# Substitutions in a minibinder against a Pseudomonadota toxin

Target, a toxin from Pseudomonadota (possibly one domain of it): MSVIQRTAQAEQDLIEIWIYIAQDNPVAADRVLDDIEDRFHALADNPLMGRSRPDIAPELRYFTAGSYLILYRTLFNGVQIVRVVHGARDLPHLF

Starting minibinder: SEEEGKEMARELAERLKEAIVEERPDLRSPEIEREIYDSLYRRLMRALESGFREVFREFLEKLQ

Structure prediction before any mutation:
Amino acid sequence: MSVIQRTAQAEQDLIEIWIYIAQDNPVAADRVLDDIEDRFHALADNPLMGRSRPDIAPELRYFTAGSYLILYRTLFNGVQIVRVVHGARDLPHLF
Amino acid sequence: SEEEGKEMARELAERLKEAIVEERPDLRSPEIEREIYDSLYRRLMRALESGFREVFREFLEKLQ
């Protein structure tokens, strides 16, 4: 059984994204968040599918979900979601 | 306690919902506000169940 672990910062990122989108369209906010979280399940099933960035942090990978990047680490039995950020962000400055 | 955490999540979801509809008065309706509240409550409860109480502090500070 694959594991999806979220850091506290990742959980905060997801709530902040929801609030930001909901100020424009609450229904779209739920859909965007559902799409992002569907990607978590895909990553847990195939943890190596994201691009590796060990230059930023050990075992760090990222994968896109719409306009967002999912930053995660591989675990022996799944993935740890470290951050979810808008795609224009400067990744090294997040760590 | 578990009941204190749930009450905090209810209050915070309500306050965040009000902040949203204050910025967007066209969203002020019983049905839309319930959907906003339910989504916020569900997400805050997930953070609580994961043991991430600092998430609550961060959002409470943003409402200050």
């Amino acid at each position: 059984m694959s594991v999806i672990q979220r850091t506290a910062q990742a959980e905060q990122d997801l709530i902040e994204i929801w609030i930001y989108i909901a100020q424009d369209n609450p229904v779209a906010a739920d859909r965007v968040l559902d799409d992002i979280e569907d990607r978590f399940h895909a990553l847990a099933d195939n943890p190596l599918m994201g691009r590796s960035r060990p230059d930023i942090a050990p075992e760090l990978r990222y994968f896109t979900a719409g306009s967002y990047l999912i930053l995660y680490r591989t675990l022996f039995n799944g993935v740890q979601i470290v951050r979810v950020v808008h795609g224009a962000r400067d990744l090294p400055h997040l760590f | 306690s578990e009941e204190e955490g749930k009450e905090m999540a209810r209050e915070l979801a309500e306050r965040l919902k009000e902040a949203i509809v204050e910025e967007r008065p066209d969203l002020r309706s019983p049905e839309i506000e319930r959907e906003i509240y339910d989504s916020l409550y569900r997400r805050l409860m997930r953070a609580l169940e994961s043991g991430f109480r600092e998430v609550f502090r961060e959002f409470l500070e943003k409402l200050q």

All structures and outcomes were computed predictions, with nothing measured in a laboratory.

Step 1. Changing binder Leu44 to Gln, Phe52 to Tyr and Lys62 to Glu gave a far poorer predicted binder, with no reliable pose. In the parent, Lys62 formed a salt bridge with target Glu16, so reversing its charge may have caused repulsion, although the three effects could not be separated.

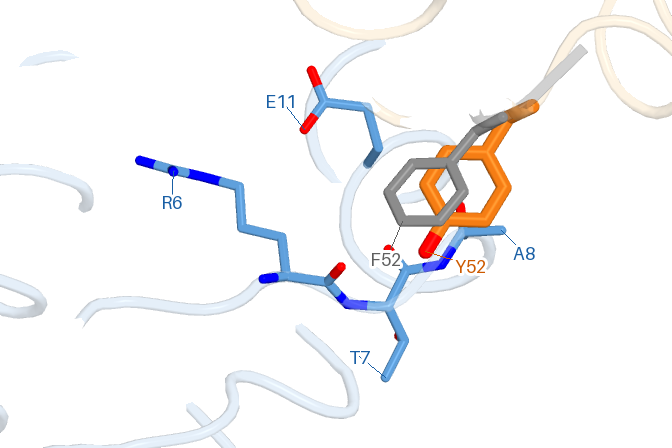
Phe52 to Tyr, overlaid on the parent's pose, with the old side chain gray, the new one orange, and target Arg6, Thr7, Ala8 and Glu11 blue. In every panel, a dashed line is a polar contact in that particular model; the text counts only contacts that most of the models share.

Step 2. With Arg24 to Met, Phe52 to Val and Glu58 to Met, predicted affinity fell. Met24 lacked the arginine's hydrogen bonds to the backbone of target Gln23 and Asp24. Where Phe52 had covered target Arg6, Thr7 and Ala8, the smaller valine reached only Ala8. Either loss may have mattered, whereas Met58 preserved the contact with target Gln12.

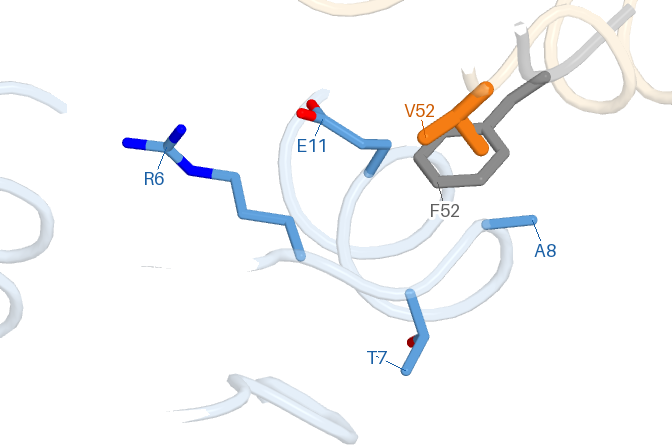
Phe52 to Val, with target Arg6, Thr7, Ala8 and Glu11.

Step 3. Ala47 to Ser with Phe52 to Tyr ranked far worse. Both added a hydroxyl near the target's N-terminal end, where Ala47 had rested against target Glu11. The complex was too uncertain to show what either group did.

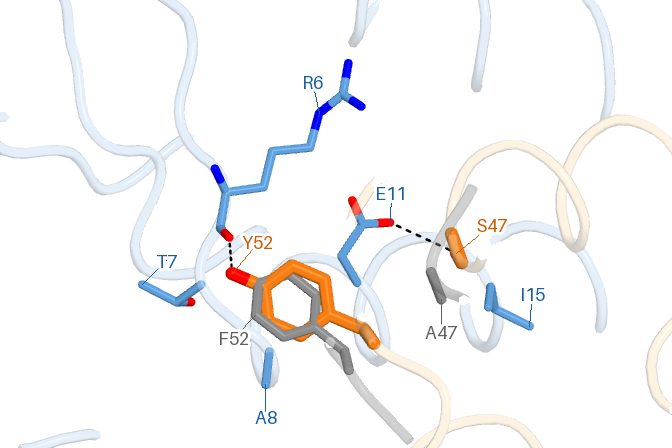
Phe52 to Tyr and Ala47 to Ser, with target Arg6, Thr7, Ala8, Glu11 and Ile15.

Step 4. Glu2 to Asp and Phe52 to Tyr lowered predicted affinity sharply. Binder position 2 had no lasting target contact in either form. Tyr52 kept the ring's packing and added a hydrogen bond to the backbone of target Arg6, but binder Arg46 lost its salt bridge to target Glu11. That loss may have contributed, though the contacts did not clearly explain so large a fall.

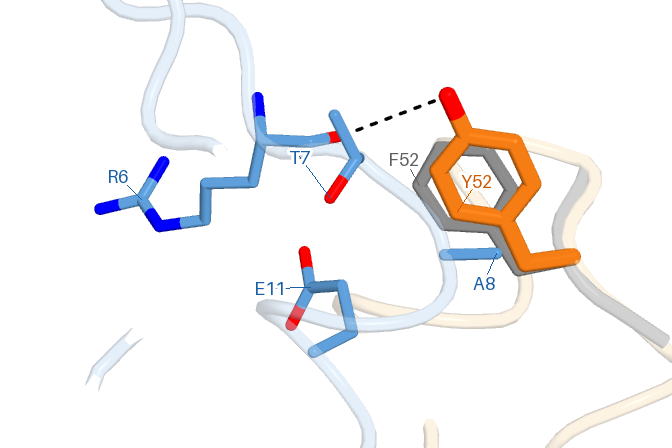
Phe52 to Tyr, with target Arg6, Thr7, Ala8 and Glu11.

Step 5. The combination of Arg24 to Thr, Arg43 to Leu and Glu54 to Gln ranked much worse and could not be placed with confidence. Arg43 had paired with target Asp30 and Glu37, and Arg24 had hydrogen-bonded to the target backbone. Removing both without compensation was a plausible cause.

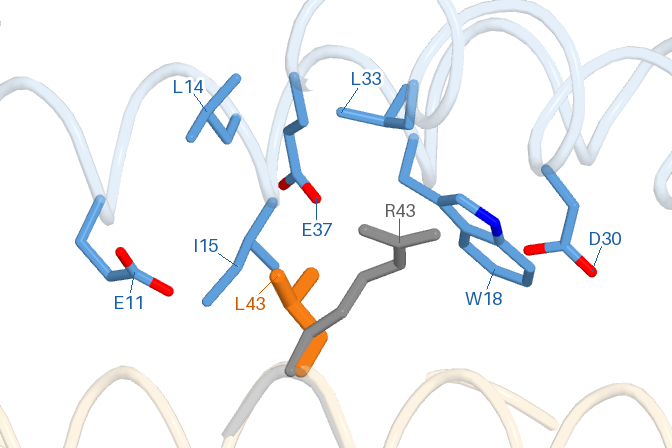
Arg43 to Leu on the parent's pose, with target residues including Trp18, Asp30, Leu33 and Glu37.

Step 6. Arg43 to Leu, Arg46 to Tyr and Val55 to His made a much poorer predicted binder, again without a dependable pose. The two arginines had supplied salt bridges to target Glu11, Asp30 and Glu37, suggesting that too little positive charge remained opposite this acidic surface.

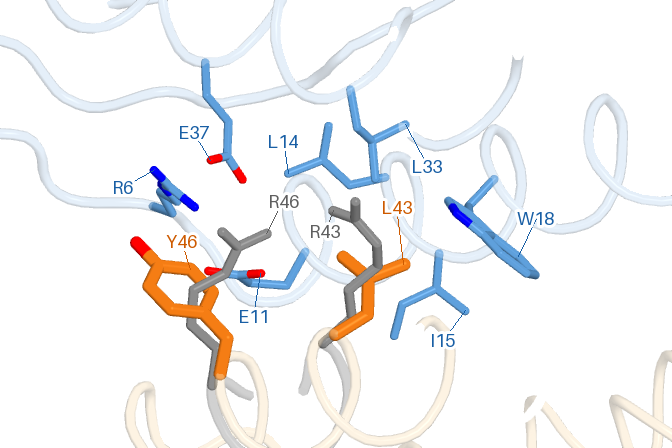
Arg43 to Leu and Arg46 to Tyr, with target residues including Arg6, Glu11, Trp18 and Glu37.

Step 7. After Arg24 to Asn, Leu27 to Lys and Arg28 to Phe, predicted affinity rose, and this design became the parent. Lys27 took over the hydrogen bonds from Arg24 to the backbone of target Gln23 and Asp24, while Asn24 bonded to Gln23. Phe28, replacing an arginine with no stable contact, covered target Pro26 as Leu27 had. The gain probably reflected this joint rearrangement of the binder loop.

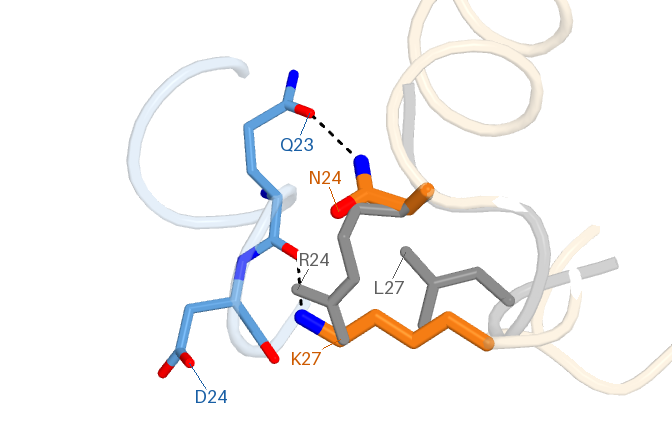
Leu27 to Lys and Arg24 to Asn, with the old binder overlaid on the new pose beside target Gln23 and Asp24.

Step 8. Ile20 to Met and Val55 to Phe ranked far worse than the new parent. Both reached more of the target, Met20 adding Trp18 and Ala22, and Phe55 adding Glu11 and Ile15. However, binder Arg46 lost its salt bridge to target Glu11, and binder Glu54 and Glu58 left target Ala8 and Gln12. The added bulk may have displaced these neighbors.

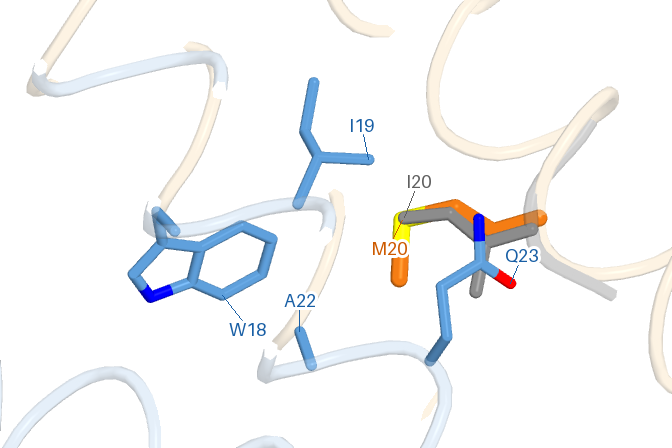
Ile20 to Met, with target Trp18, Ile19, Ala22 and Gln23.

Step 9. With Ile36 to Tyr, Leu44 to Met and Phe52 to Leu, predicted affinity fell steeply, and no trustworthy pose emerged. Ile36 had fitted against target Trp18 and Pro26. Crowding there, or losing the binder's ring at position 52, could have been responsible.

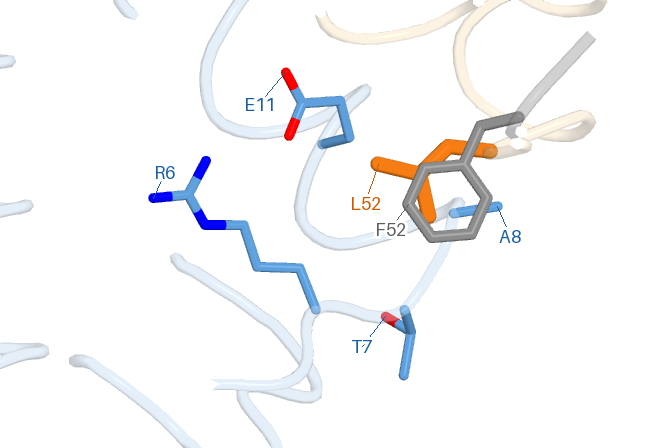
Phe52 to Leu on the parent's pose, with target Arg6, Thr7, Ala8 and Glu11.

Step 10. Asn24 to Thr, Ile32 to Asn and Lys62 to Arg yielded a poorer predicted binder. Arg62 retained the salt bridge to target Glu16. The likelier costs were Thr24, which lost the hydrogen bond to target Gln23, and Asn32, which gave up a marginal contact with target Pro26.

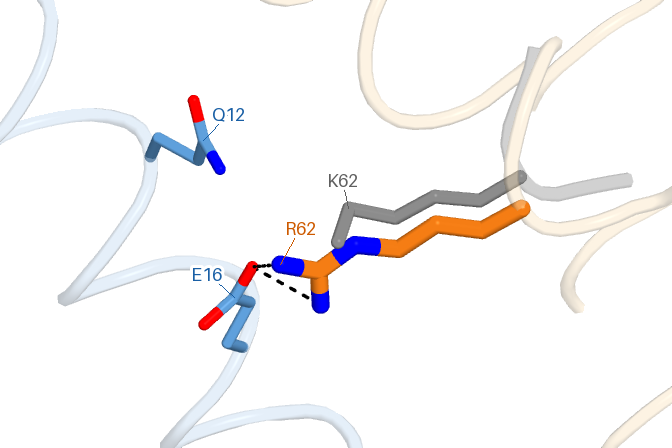
Lys62 to Arg, with target Gln12 and Glu16.

Step 11. The design carrying Phe52 to Trp and Phe59 to Leu ranked worse. Trp52 held none of the phenylalanine's contacts, and Leu59 kept target Ile15 and Glu16 but no longer reached Gln12 or Ile19. Binder Arg46 also lost its bridge to target Glu11. One side chain was perhaps too large and the other too small.

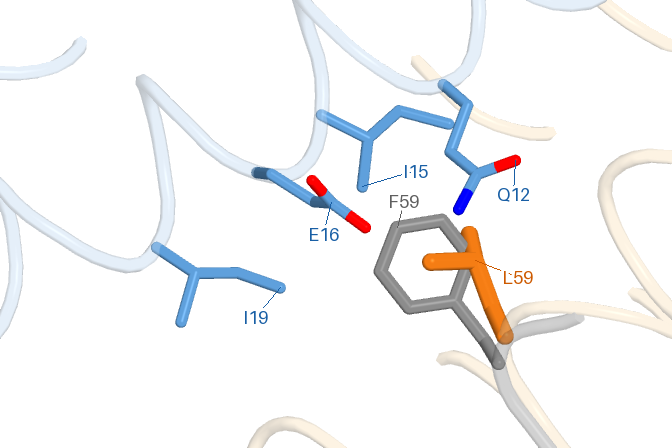
Phe59 to Leu, with target Gln12, Ile15, Glu16 and Ile19.

Step 12. Glu35 to Arg with Arg43 to Met gave a better predicted binder, which became the parent. Glu35 had only grazed target Val27, whereas Arg35 lay against it and paired with target Asp30. Met43 gave up the arginine's contacts with target Asp30 and Leu33, kept Trp18 and added Ile15. Together, the substitutions apparently relocated a salt bridge while placing a nonpolar side chain on a hydrophobic patch.

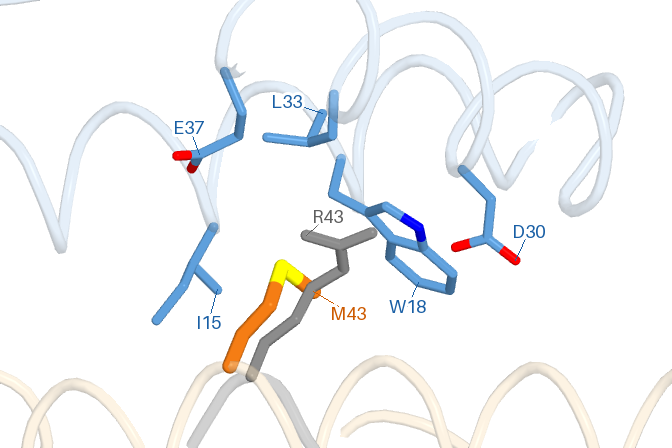
Arg43 to Met, with target Ile15, Trp18, Asp30, Leu33 and Glu37.

Step 13. Ile32 to Glu, Ser50 to Gln and Phe52 to His left predicted affinity about unchanged and were not kept. Glu32 lost target Pro26, which binder Arg35 picked up, and Gln50 only brushed the target. His52 stayed on target Thr7 and Ala8 and hydrogen-bonded to the Arg6 backbone, so gains and losses may have balanced.

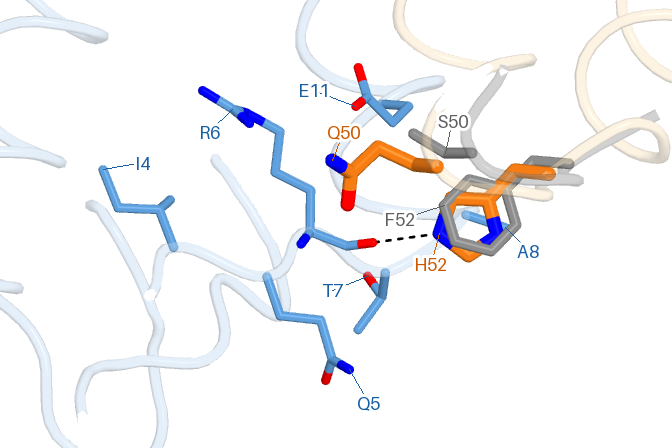
Phe52 to His and Ser50 to Gln, with target Ile4 through Ala8 and Glu11.

Step 14. Ser39 to Leu and Val55 to Thr ranked far worse, leaving the pose unresolved. Ser39 had sat against target Trp18 and hydrogen-bonded to target Asp30. Leucine could not make that bond and may not have fitted, though a contribution from Thr55 was not excluded.

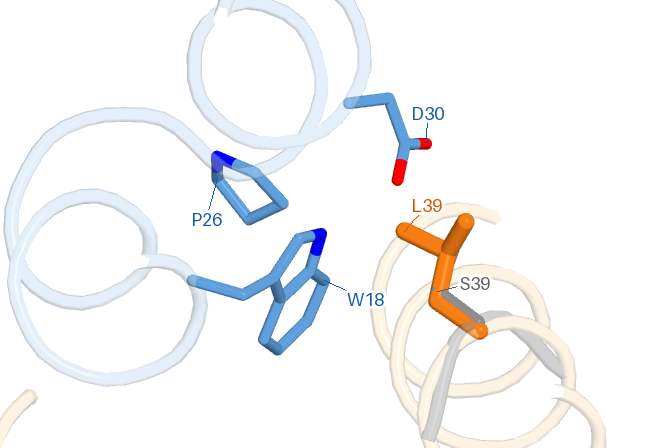
Ser39 to Leu on the parent's pose, with target Trp18, Pro26 and Asp30.

Step 15. Glu23 to Asn with Phe52 to Tyr ranked about level with the parent, which was retained. Binder position 23 remained peripheral. Tyr52 kept the ring's contacts and bonded to the backbone of target Arg6. Unlike in step 4, binder Arg46 stayed paired with target Glu11, suggesting that tolerance of tyrosine depended on the surrounding sequence.

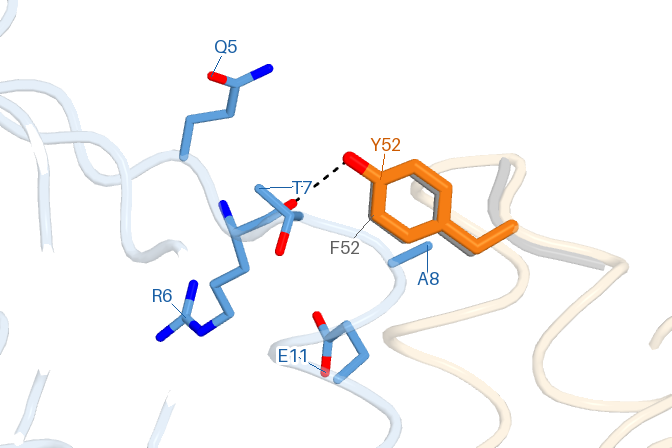
Phe52 to Tyr, with target Gln5 through Ala8 and Glu11.

Step 16. With Leu16 to Lys and Phe28 to Tyr, predicted affinity dropped greatly. The new residues still touched target Ile19 and Pro26, respectively, but binder Ile20 left Ile19, and binder Asn24 and Lys27 lost their hydrogen bonds to target Gln23. A charge beside hydrophobic Ile19, or the added hydroxyl, may have unsettled this region.

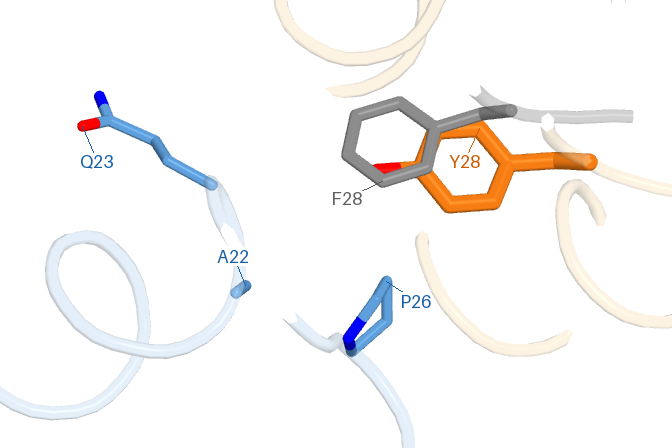
Phe28 to Tyr, with target Ala22, Gln23 and Pro26.

The best design came from step 12 and was a far better predicted binder than the start. It carried Arg24 to Asn, Leu27 to Lys, Arg28 to Phe, Glu35 to Arg and Arg43 to Met.

Final sequence: SEEEGKEMARELAERLKEAIVEENPDKFSPEIERRIYDSLYRMLMRALESGFREVFREFLEKLQ

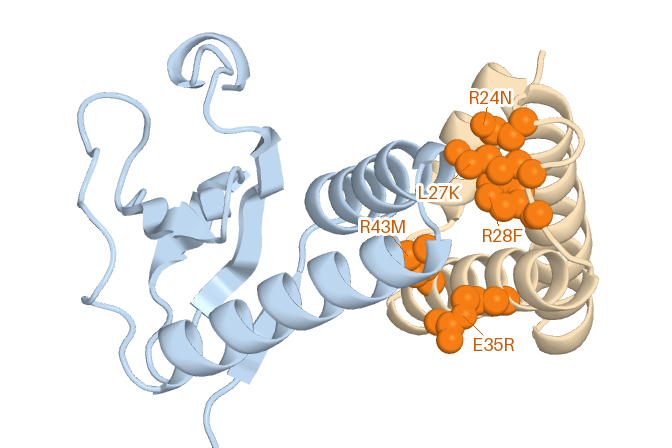
The final complex, with the target pale blue, the binder pale orange and side chains that differ from the start as orange spheres.

Overall, the predictions favored nonpolar cover for target Ile15, Trp18, Ile19 and Pro26, supplied by binder Leu16, Ile20, Phe28, Ile32, Ile36, Leu40, Met43 and Phe59. Around this core they favored positive charges, with binder Arg35 and Arg42 facing target Asp30, Arg46 facing target Glu11 and Glu37, and Lys62 facing target Glu16. Hydrogen bonds came from binder Asn24 and Lys27 near target Gln23 and Asp24, and from the small Ser39. Binder position 52 appeared to suit a single aromatic ring, with phenylalanine retained and histidine or tyrosine tolerated in the last parent.

The predictions disfavored designs with added bulk at binder positions 36, 39 or 55, a charge at 16, an acid at 62, or uncompensated loss of salt bridges. Because substitutions were always made in groups, these preferences for individual positions remained inferences.